Student: An aspartate flanked by leucines marks a loop of our target, a phosphohydrolase from Cyanophyceae. The binder is a nanobody, numbered sequentially along its chain.

Target: MFETVEDAIALLESLSAPAQLVQHHRLVAEAALELVKQLHHLFPEFAFNRQLVLVGAALHDVGKIQHKNEISGSGNHHERDGEKLLLSLDLLPEIARFCRTHAQWHSIDATTEDWLVALADTLWKGCRKQELEAKIIDAIAKQTGKDFWDVFIAADSLFEAIADCGQERLSRSLL

Starting binder: EVQLVESGGGLVQAGGSLRLSCVASGITVETAWLAWYRQPPGNERDWVATIINRGATYADSVKGRFTVSRDNAKNTLYLQMNSLEPEDTATYYCWDIRNRIWGQGTLVTVSS

The two are predicted to dock like this:
Amino acid sequence: MFETVEDAIALLESLSAPAQLVQHHRLVAEAALELVKQLHHLFPEFAFNRQLVLVGAALHDVGKIQHKNEISGSGNHHERDGEKLLLSLDLLPEIARFCRTHAQWHSIDATTEDWLVALADTLWKGCRKQELEAKIIDAIAKQTGKDFWDVFIAADSLFEAIADCGQERLSRSLL
Amino acid sequence: EVQLVESGGGLVQAGGSLRLSCVASGITVETAWLAWYRQPPGNERDWVATIINRGATYADSVKGRFTVSRDNAKNTLYLQMNSLEPEDTATYYCWDIRNRIWGQGTLVTVSS
Repeated sequence: MFETVEDAIALLESLSAPAQLVQHHRLVAEAALELVKQLHHLFPEFAFNRQLVLVGAALHDVGKIQHKNEISGSGNHHERDGEKLLLSLDLLPEIARFCRTHAQWHSIDATTEDWLVALADTLWKGCRKQELEAKIIDAIAKQTGKDFWDVFIAADSLFEAIADCGQERLSRSLL
Repeated sequence: EVQLVESGGGLVQAGGSLRLSCVASGITVETAWLAWYRQPPGNERDWVATIINRGATYADSVKGRFTVSRDNAKNTLYLQMNSLEPEDTATYYCWDIRNRIWGQGTLVTVSS
């Protein structure tokens, strides 16, 4: 079954997610959309499932509905319980897994889509993660046959451009 | 035009059972994303259950007592409510998640 960002947002609202949690997912999905658009523009041979990344970004923290103290506080119970919640609604496992994998991007089982969701979840608020970015740059270089450093220069500029909008996105997250 | 019409509410004794219906038009219940909410007297509307695809999830307060289901031939969503408690007293609404349409509601009163 194929889901859209608007479907993901509608699901969150239907489960009575707090307004700040819904807005968080909108803003992460916004960053993910810019990321996937610009990656396609810069590296058209770099293949990944764009819609899966967008939906994953829009659902990654859904488990916080069951762990509301983790919306603004520390904790990771929402990761496993978010995956379980989405599976209980018969969503595809490849969608549901983002609830867990966005925080486990260092795992040997992590996919390119896992890395991109995790990166959107960092860039949206203006933060950079050098190790995560390097994994994505390596994947681009391998798939396109381009030199690592040529990919790095273009990708670093892209990641910085998305991160530069982070303060504006954070100002909207308090709505 | 999407319309949802709830029915089946009424007065029931504690420990009893009741089945609510939500008849839909303008959508196909088989593929729709649907939910039940309830509004206790003098309180905010609370989520009860959601059905998407072949899966359903429930609020903790109703797990094991309430079951949501579809009758695709009648284009109808059901809420089977068992082991009813006075705290289940509310107006029950069905909700079309994607179209953001509420039904009119049906009142359930659970007496001691």

Tutor: That is the target's Asp90, which lies near a helical surface bearing Leu11 and Leu15. All structures and binding effects here are inferred by computation, not observed.

Student: True or false: mutating the binder's Asn53 to Trp in CDR2, with Arg98 to Tyr and Arg100 to Pro in CDR3, would boost predicted affinity.

Tutor: False; it falls steeply, and no reliable pose emerges. Asn53 hydrogen-bonds to the backbone of the target's Asp90, while Arg98 and Arg100 form salt bridges with its Asp7 and Glu13. Removing both positive charges probably hurts, but no single mutation can be blamed.

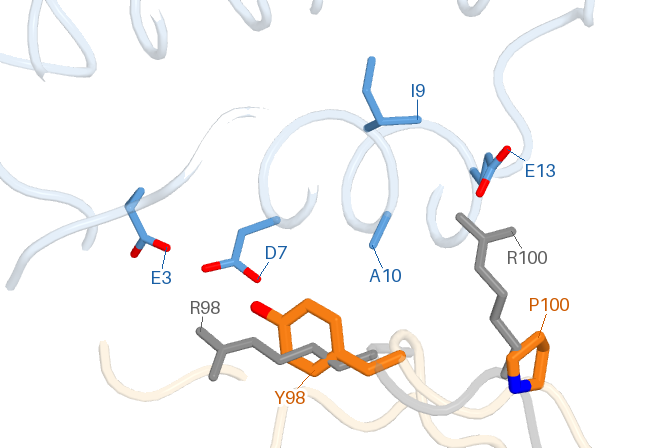
Arg98 to Tyr and Arg100 to Pro, overlaid on the earlier pose near Asp7 and Glu13, with old side chains gray, new ones orange and target residues blue. These views use one predicted model apiece and draw its polar contacts as dashes; the description keeps to bonds found in a majority of the models.

Student: Would Arg54 to Ser and Thr57 to Leu in CDR2, plus Arg100 to Lys, be worth keeping?

Tutor: Yes, predicted binding improves, making this the best design so far. Arg54 only grazes the target's Asp90, whereas Ser54 hydrogen-bonds to it through its own backbone. Leu57 offers a greasier side chain to the target's Leu85 and Leu89. Lys100 keeps the Glu13 bridge without Arg100's closeness to the target's like-charged Arg26. Elsewhere, the binder's Ile52 gains contact with Leu89, and its Tyr37 loses a bond to the target's Ser16. Any of the mutations could be responsible.

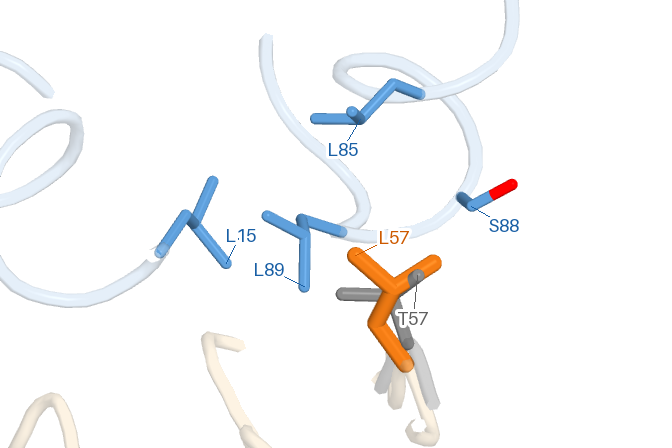
Thr57 to Leu, beside the target's Leu15, Leu85 and Leu89.

Student: Assess whether Ser54 to Asn is likely to gain or lose affinity.

Tutor: It is predicted to gain, and Asn54 is carried forward. Both residues make the same backbone hydrogen bond to the target's Asp90, so the contacts don't explain the improvement.

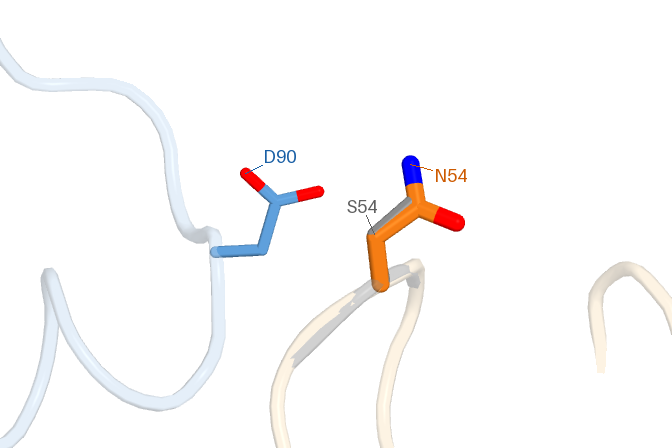
Ser54 to Asn, beside the target's Asp90.

Student: Where does Gly55 to Ala, in CDR2, land relative to the best design so far?

Tutor: Far below it in the predictions, with no trustworthy pose. Gly55 just brushes the target's Ser88, Leu89 and Asp90, but its neighbors Asn54 and Ala56 make backbone bonds to that stretch. Glycine may allow a bend or close approach that even a methyl group disturbs.

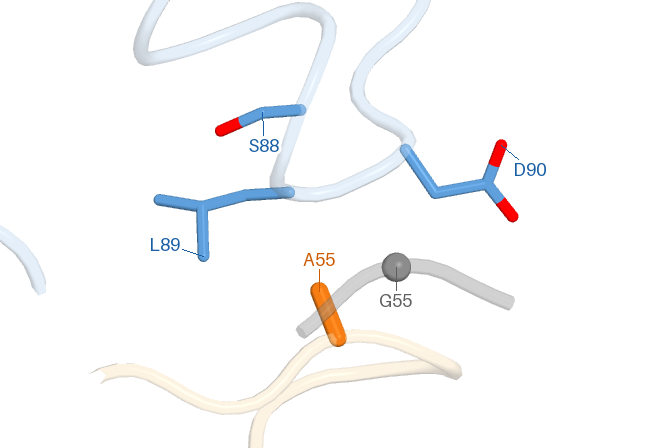
Gly55 to Ala, near the target's Ser88, Leu89 and Asp90.

Student: Do Thr50 to Leu and Ile52 to Leu, both in CDR2, weaken the binder's hold?

Tutor: No, the modelled hold becomes much firmer, and both are kept. Position 50 trades contact with the target's Leu89 for Leu15, while Leu52 reaches Leu11 as well as Leu89. Hydrogen bonds also appear from the binder's Asp46, Trp47 and Trp95 to the target's Ser16, Leu15 backbone and Ser14, respectively. The pair probably fills this hydrophobic patch better, helping nearby polar groups line up.

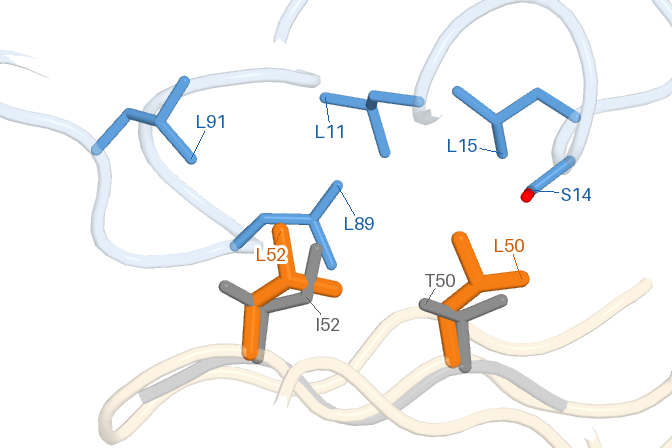
Thr50 to Leu and Ile52 to Leu, among the target's Leu11, Leu15 and Leu89.

Student: True or false: Leu50 to Ala, Gly55 to Gln and Leu57 to Phe would raise predicted affinity.

Tutor: False; it drops sharply, and the binder's placement becomes uncertain. Alanine shortens the side chain that meets the target's Leu15, phenylalanine adds bulk where Leu57 meets Leu85 and Leu89, and glutamine replaces the glycine. Their effects can't be separated.

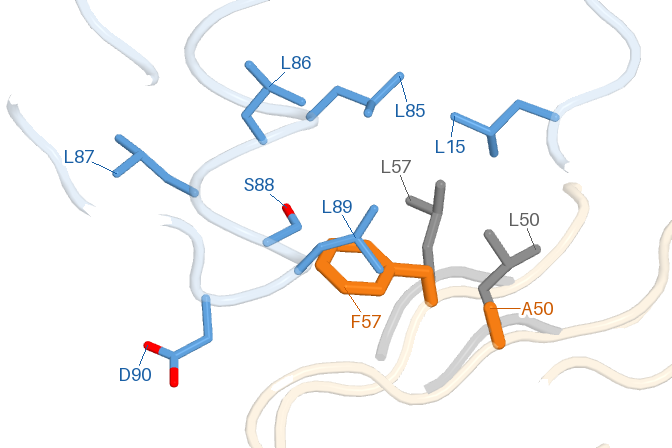
Leu50 to Ala and Leu57 to Phe, overlaid on the earlier pose near the target's Leu15, Leu85 and Leu89.

Student: If Ile97 to His were adopted in CDR3, would it be worth keeping?

Tutor: No, predicted binding declines severely, without a convincing pose. Ile97 rests against Ala10 and Ser14 on the target's helix. A flat, polar ring probably suits that spot less well than a branched hydrocarbon.

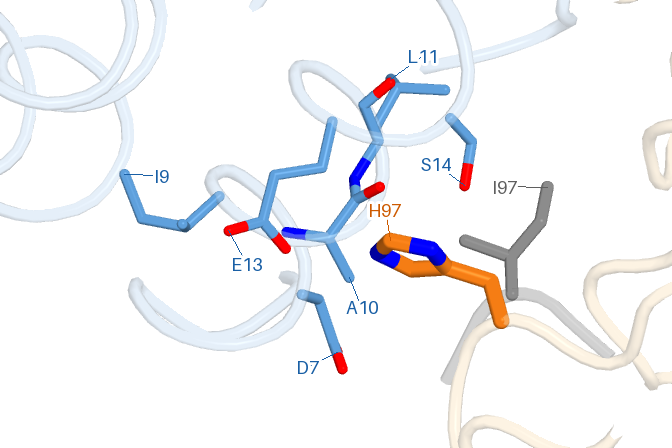
Ile97 to His, overlaid on the earlier pose near the target's Ala10 and Ser14.

Student: Is a mutant with Leu50 to Ile and Gly55 to Ser likely to gain or lose affinity?

Tutor: It is expected to lose a great deal. Ile50 leaves the target's Leu15 for Ser14 and Leu89. Ser55 touches Leu89 and hydrogen-bonds to Asp90, but the backbone bonds from the binder's Asn54 to Asp90 and Ala56 to Ser88 disappear. In CDR1, Trp33 shifts from the target's Glu3 to Phe2. The new contacts apparently can't make up for those lost.

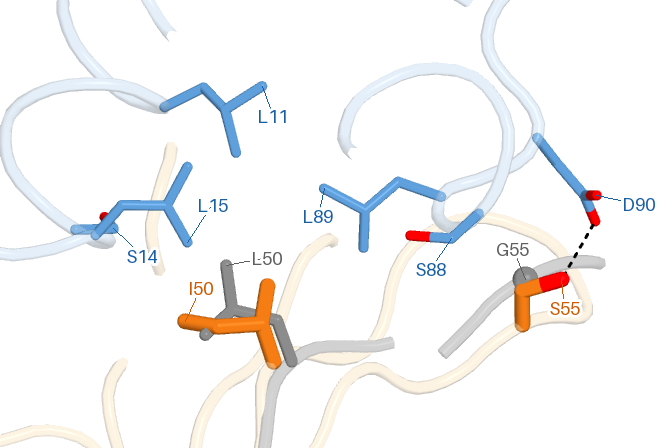
Leu50 to Ile and Gly55 to Ser, near the target's Ser14, Leu15, Leu89 and Asp90.

Student: Where does the combination of Leu50 to Thr, Leu52 to Ile and Lys100 to Arg land?

Tutor: Below the best design so far in predicted binding. Thr50 swaps the target's Leu15 for Leu89, Ile52 only skims Leu11 and Leu89, and the hydrogen bonds from the binder's Asp46, Trp47 and Trp95 go. Arg100 bridges the target's Glu6 as well as Glu13 and touches Ala10, but again approaches Arg26. This is consistent with the leucine pair mattering more than an extra salt bridge.

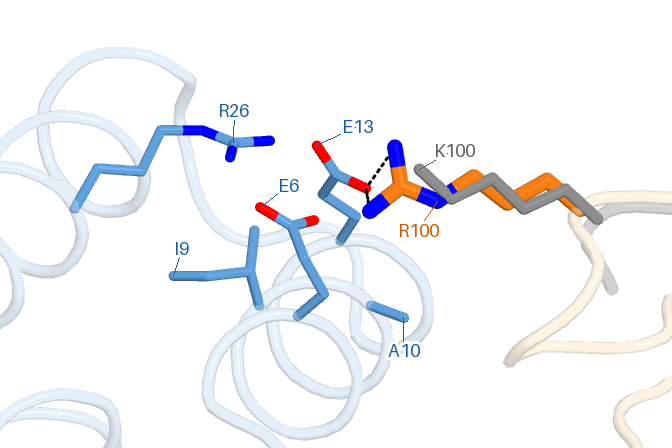
Lys100 to Arg, near the target's Glu6, Glu13 and Arg26.

Student: Does Leu50 to Trp reduce the binder's hold?

Tutor: Yes, the predicted hold is greatly reduced, and no dependable pose remains. Tryptophan is hydrophobic too, but its double ring is probably too large for the space where Leu50 meets the target's Leu15.

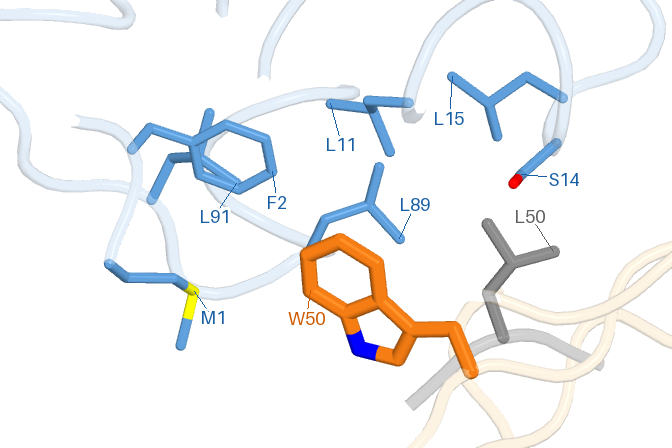
Leu50 to Trp, near the target's Leu11, Leu15 and Leu89.

Student: True or false: Asn53 to Thr would boost predicted affinity.

Tutor: False; it plunges, leaving the pose in doubt. Asn53 lies against the target's Asp90 and hydrogen-bonds to its backbone. Threonine is also polar, but it is shorter and branches close to the main chain, so it may not reproduce that geometry.

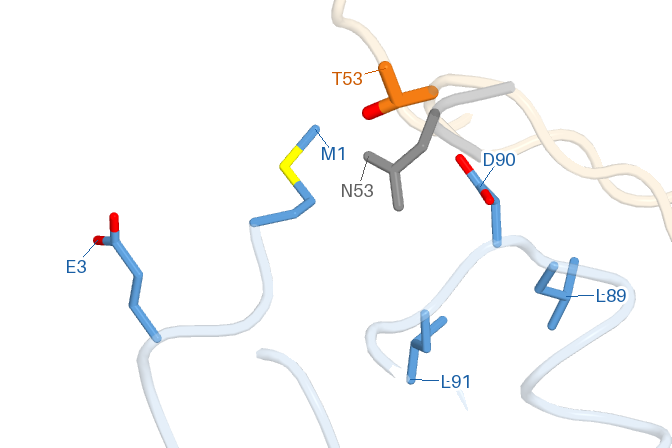
Asn53 to Thr, near the target's Leu89, Asp90 and Leu91.

Student: Would Arg98 to Glu be worth adopting?

Tutor: No, computed binding is far poorer, with no credible pose. In the best design so far, Arg98 leans against the target's Asp7, though without the original salt bridge. Glutamate would put one negative charge beside another, so repulsion is a likely cause.

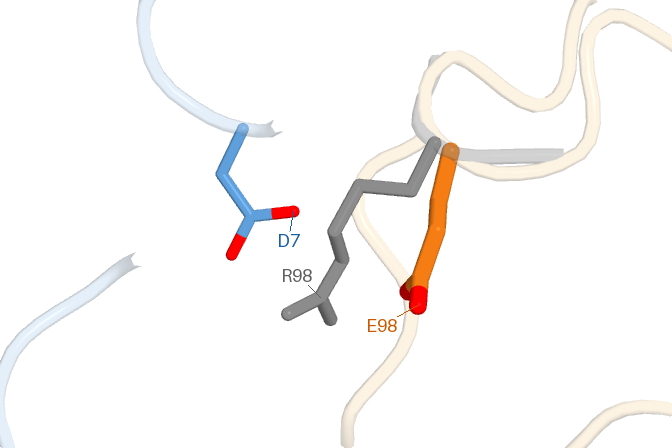
Arg98 to Glu, overlaid on the earlier pose near the target's Asp7.

Student: Assess Gly55 to Tyr together with Leu57 to Ile.

Tutor: That mutant is predicted to lose much affinity, and its placement is unclear. Isoleucine stays hydrophobic but changes the shape offered to the target's Leu85 and Leu89, while tyrosine brings a large ring toward Ser88 and Asp90. Losing the glycine may be enough, so Ile57 can't be judged.

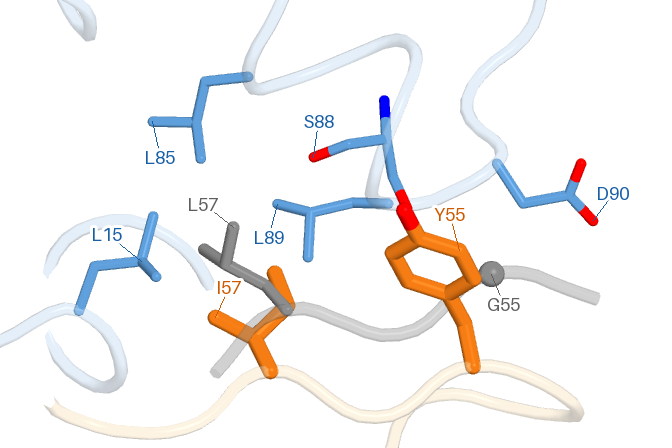
Gly55 to Tyr and Leu57 to Ile, near the target's Leu85, Ser88, Leu89 and Asp90.

Student: Where does Gly55 to Ser land on its own?

Tutor: Far below the best design so far, by prediction. Ser55 presses more closely on the target's Leu89 than glycine does. The binder's Asn53 and Arg98 gain bonds to the backbones of Leu89 and Met1, and Trp33 again moves from Glu3 to Phe2. However, Asp46 and Trp47 lose their bonds to Ser16 and Leu15, suggesting that the binder sits differently. Serine alone could therefore explain the earlier decline alongside Ile50.

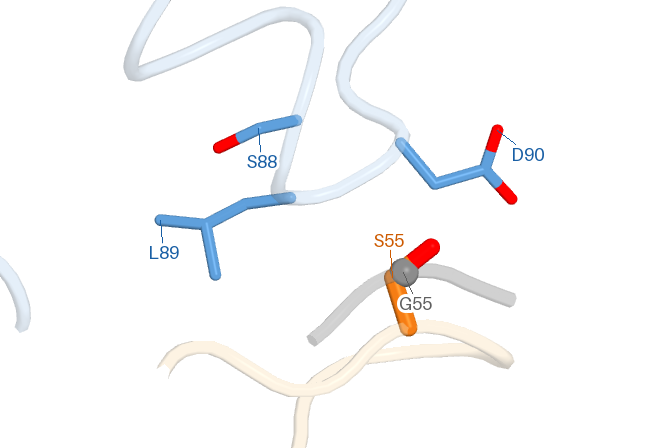
Gly55 to Ser, near the target's Ser88, Leu89 and Asp90.

Student: Does Gly55 to Asn loosen the hold?

Tutor: Yes, the modelled hold is much weaker, with no reliable pose. Asparagine can often adopt backbone shapes typical of glycine, so its showing here hints that any side chain is unwelcome so near the target's Ser88 to Asp90.

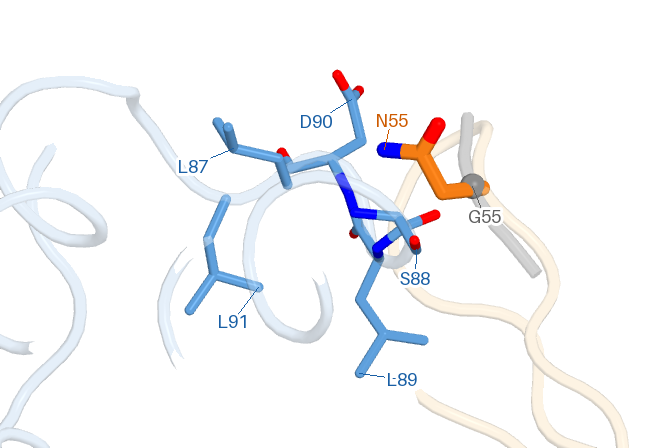
Gly55 to Asn, overlaid on the earlier pose near the target's Ser88, Leu89 and Asp90.

Student: Which design is best overall?

Tutor: The one carrying Leu50, Leu52, Asn54, Leu57 and Lys100. It has a confidently modelled interface and is predicted to bind far better than the starting binder.

Final binder: EVQLVESGGGLVQAGGSLRLSCVASGITVETAWLAWYRQPPGNERDWVALILNNGALYADSVKGRFTVSRDNAKNTLYLQMNSLEPEDTATYYCWDIRNKIWGQGTLVTVSS

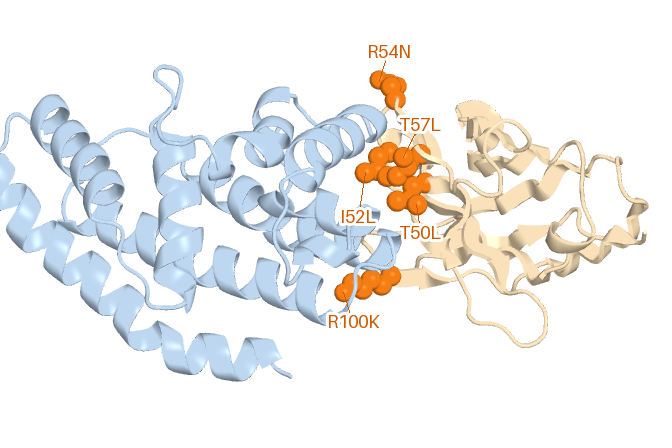
The final complex, with the target pale blue, the binder pale orange and side chains that differ from the start as orange spheres.

Student: So what does this target want from a binder?

Tutor: The predictions favor leucines at binder positions 50, 52 and 57 against the target's Leu11, Leu15, Leu85 and Leu89, though these arrived in combined mutations. They favor Asn53 and Asn54 beside Asp90, Gly55, and Ala56's backbone bond to Ser88. In CDR3, they favor hydrophobic Ile97 over the target's Ala10 and Ser14, with positive Arg98 and Lys100 facing Asp7 and Glu13. The binder's Trp33 covers Glu3 and Asp7, while its Tyr37, Asp46, Trp47 and Trp95 hydrogen-bond along the target's Ser14 to Ser16.

They argue against a bulky ring at binder position 50, threonine at 53, histidine at 97, a negative charge at 98, and every replacement tried for Gly55.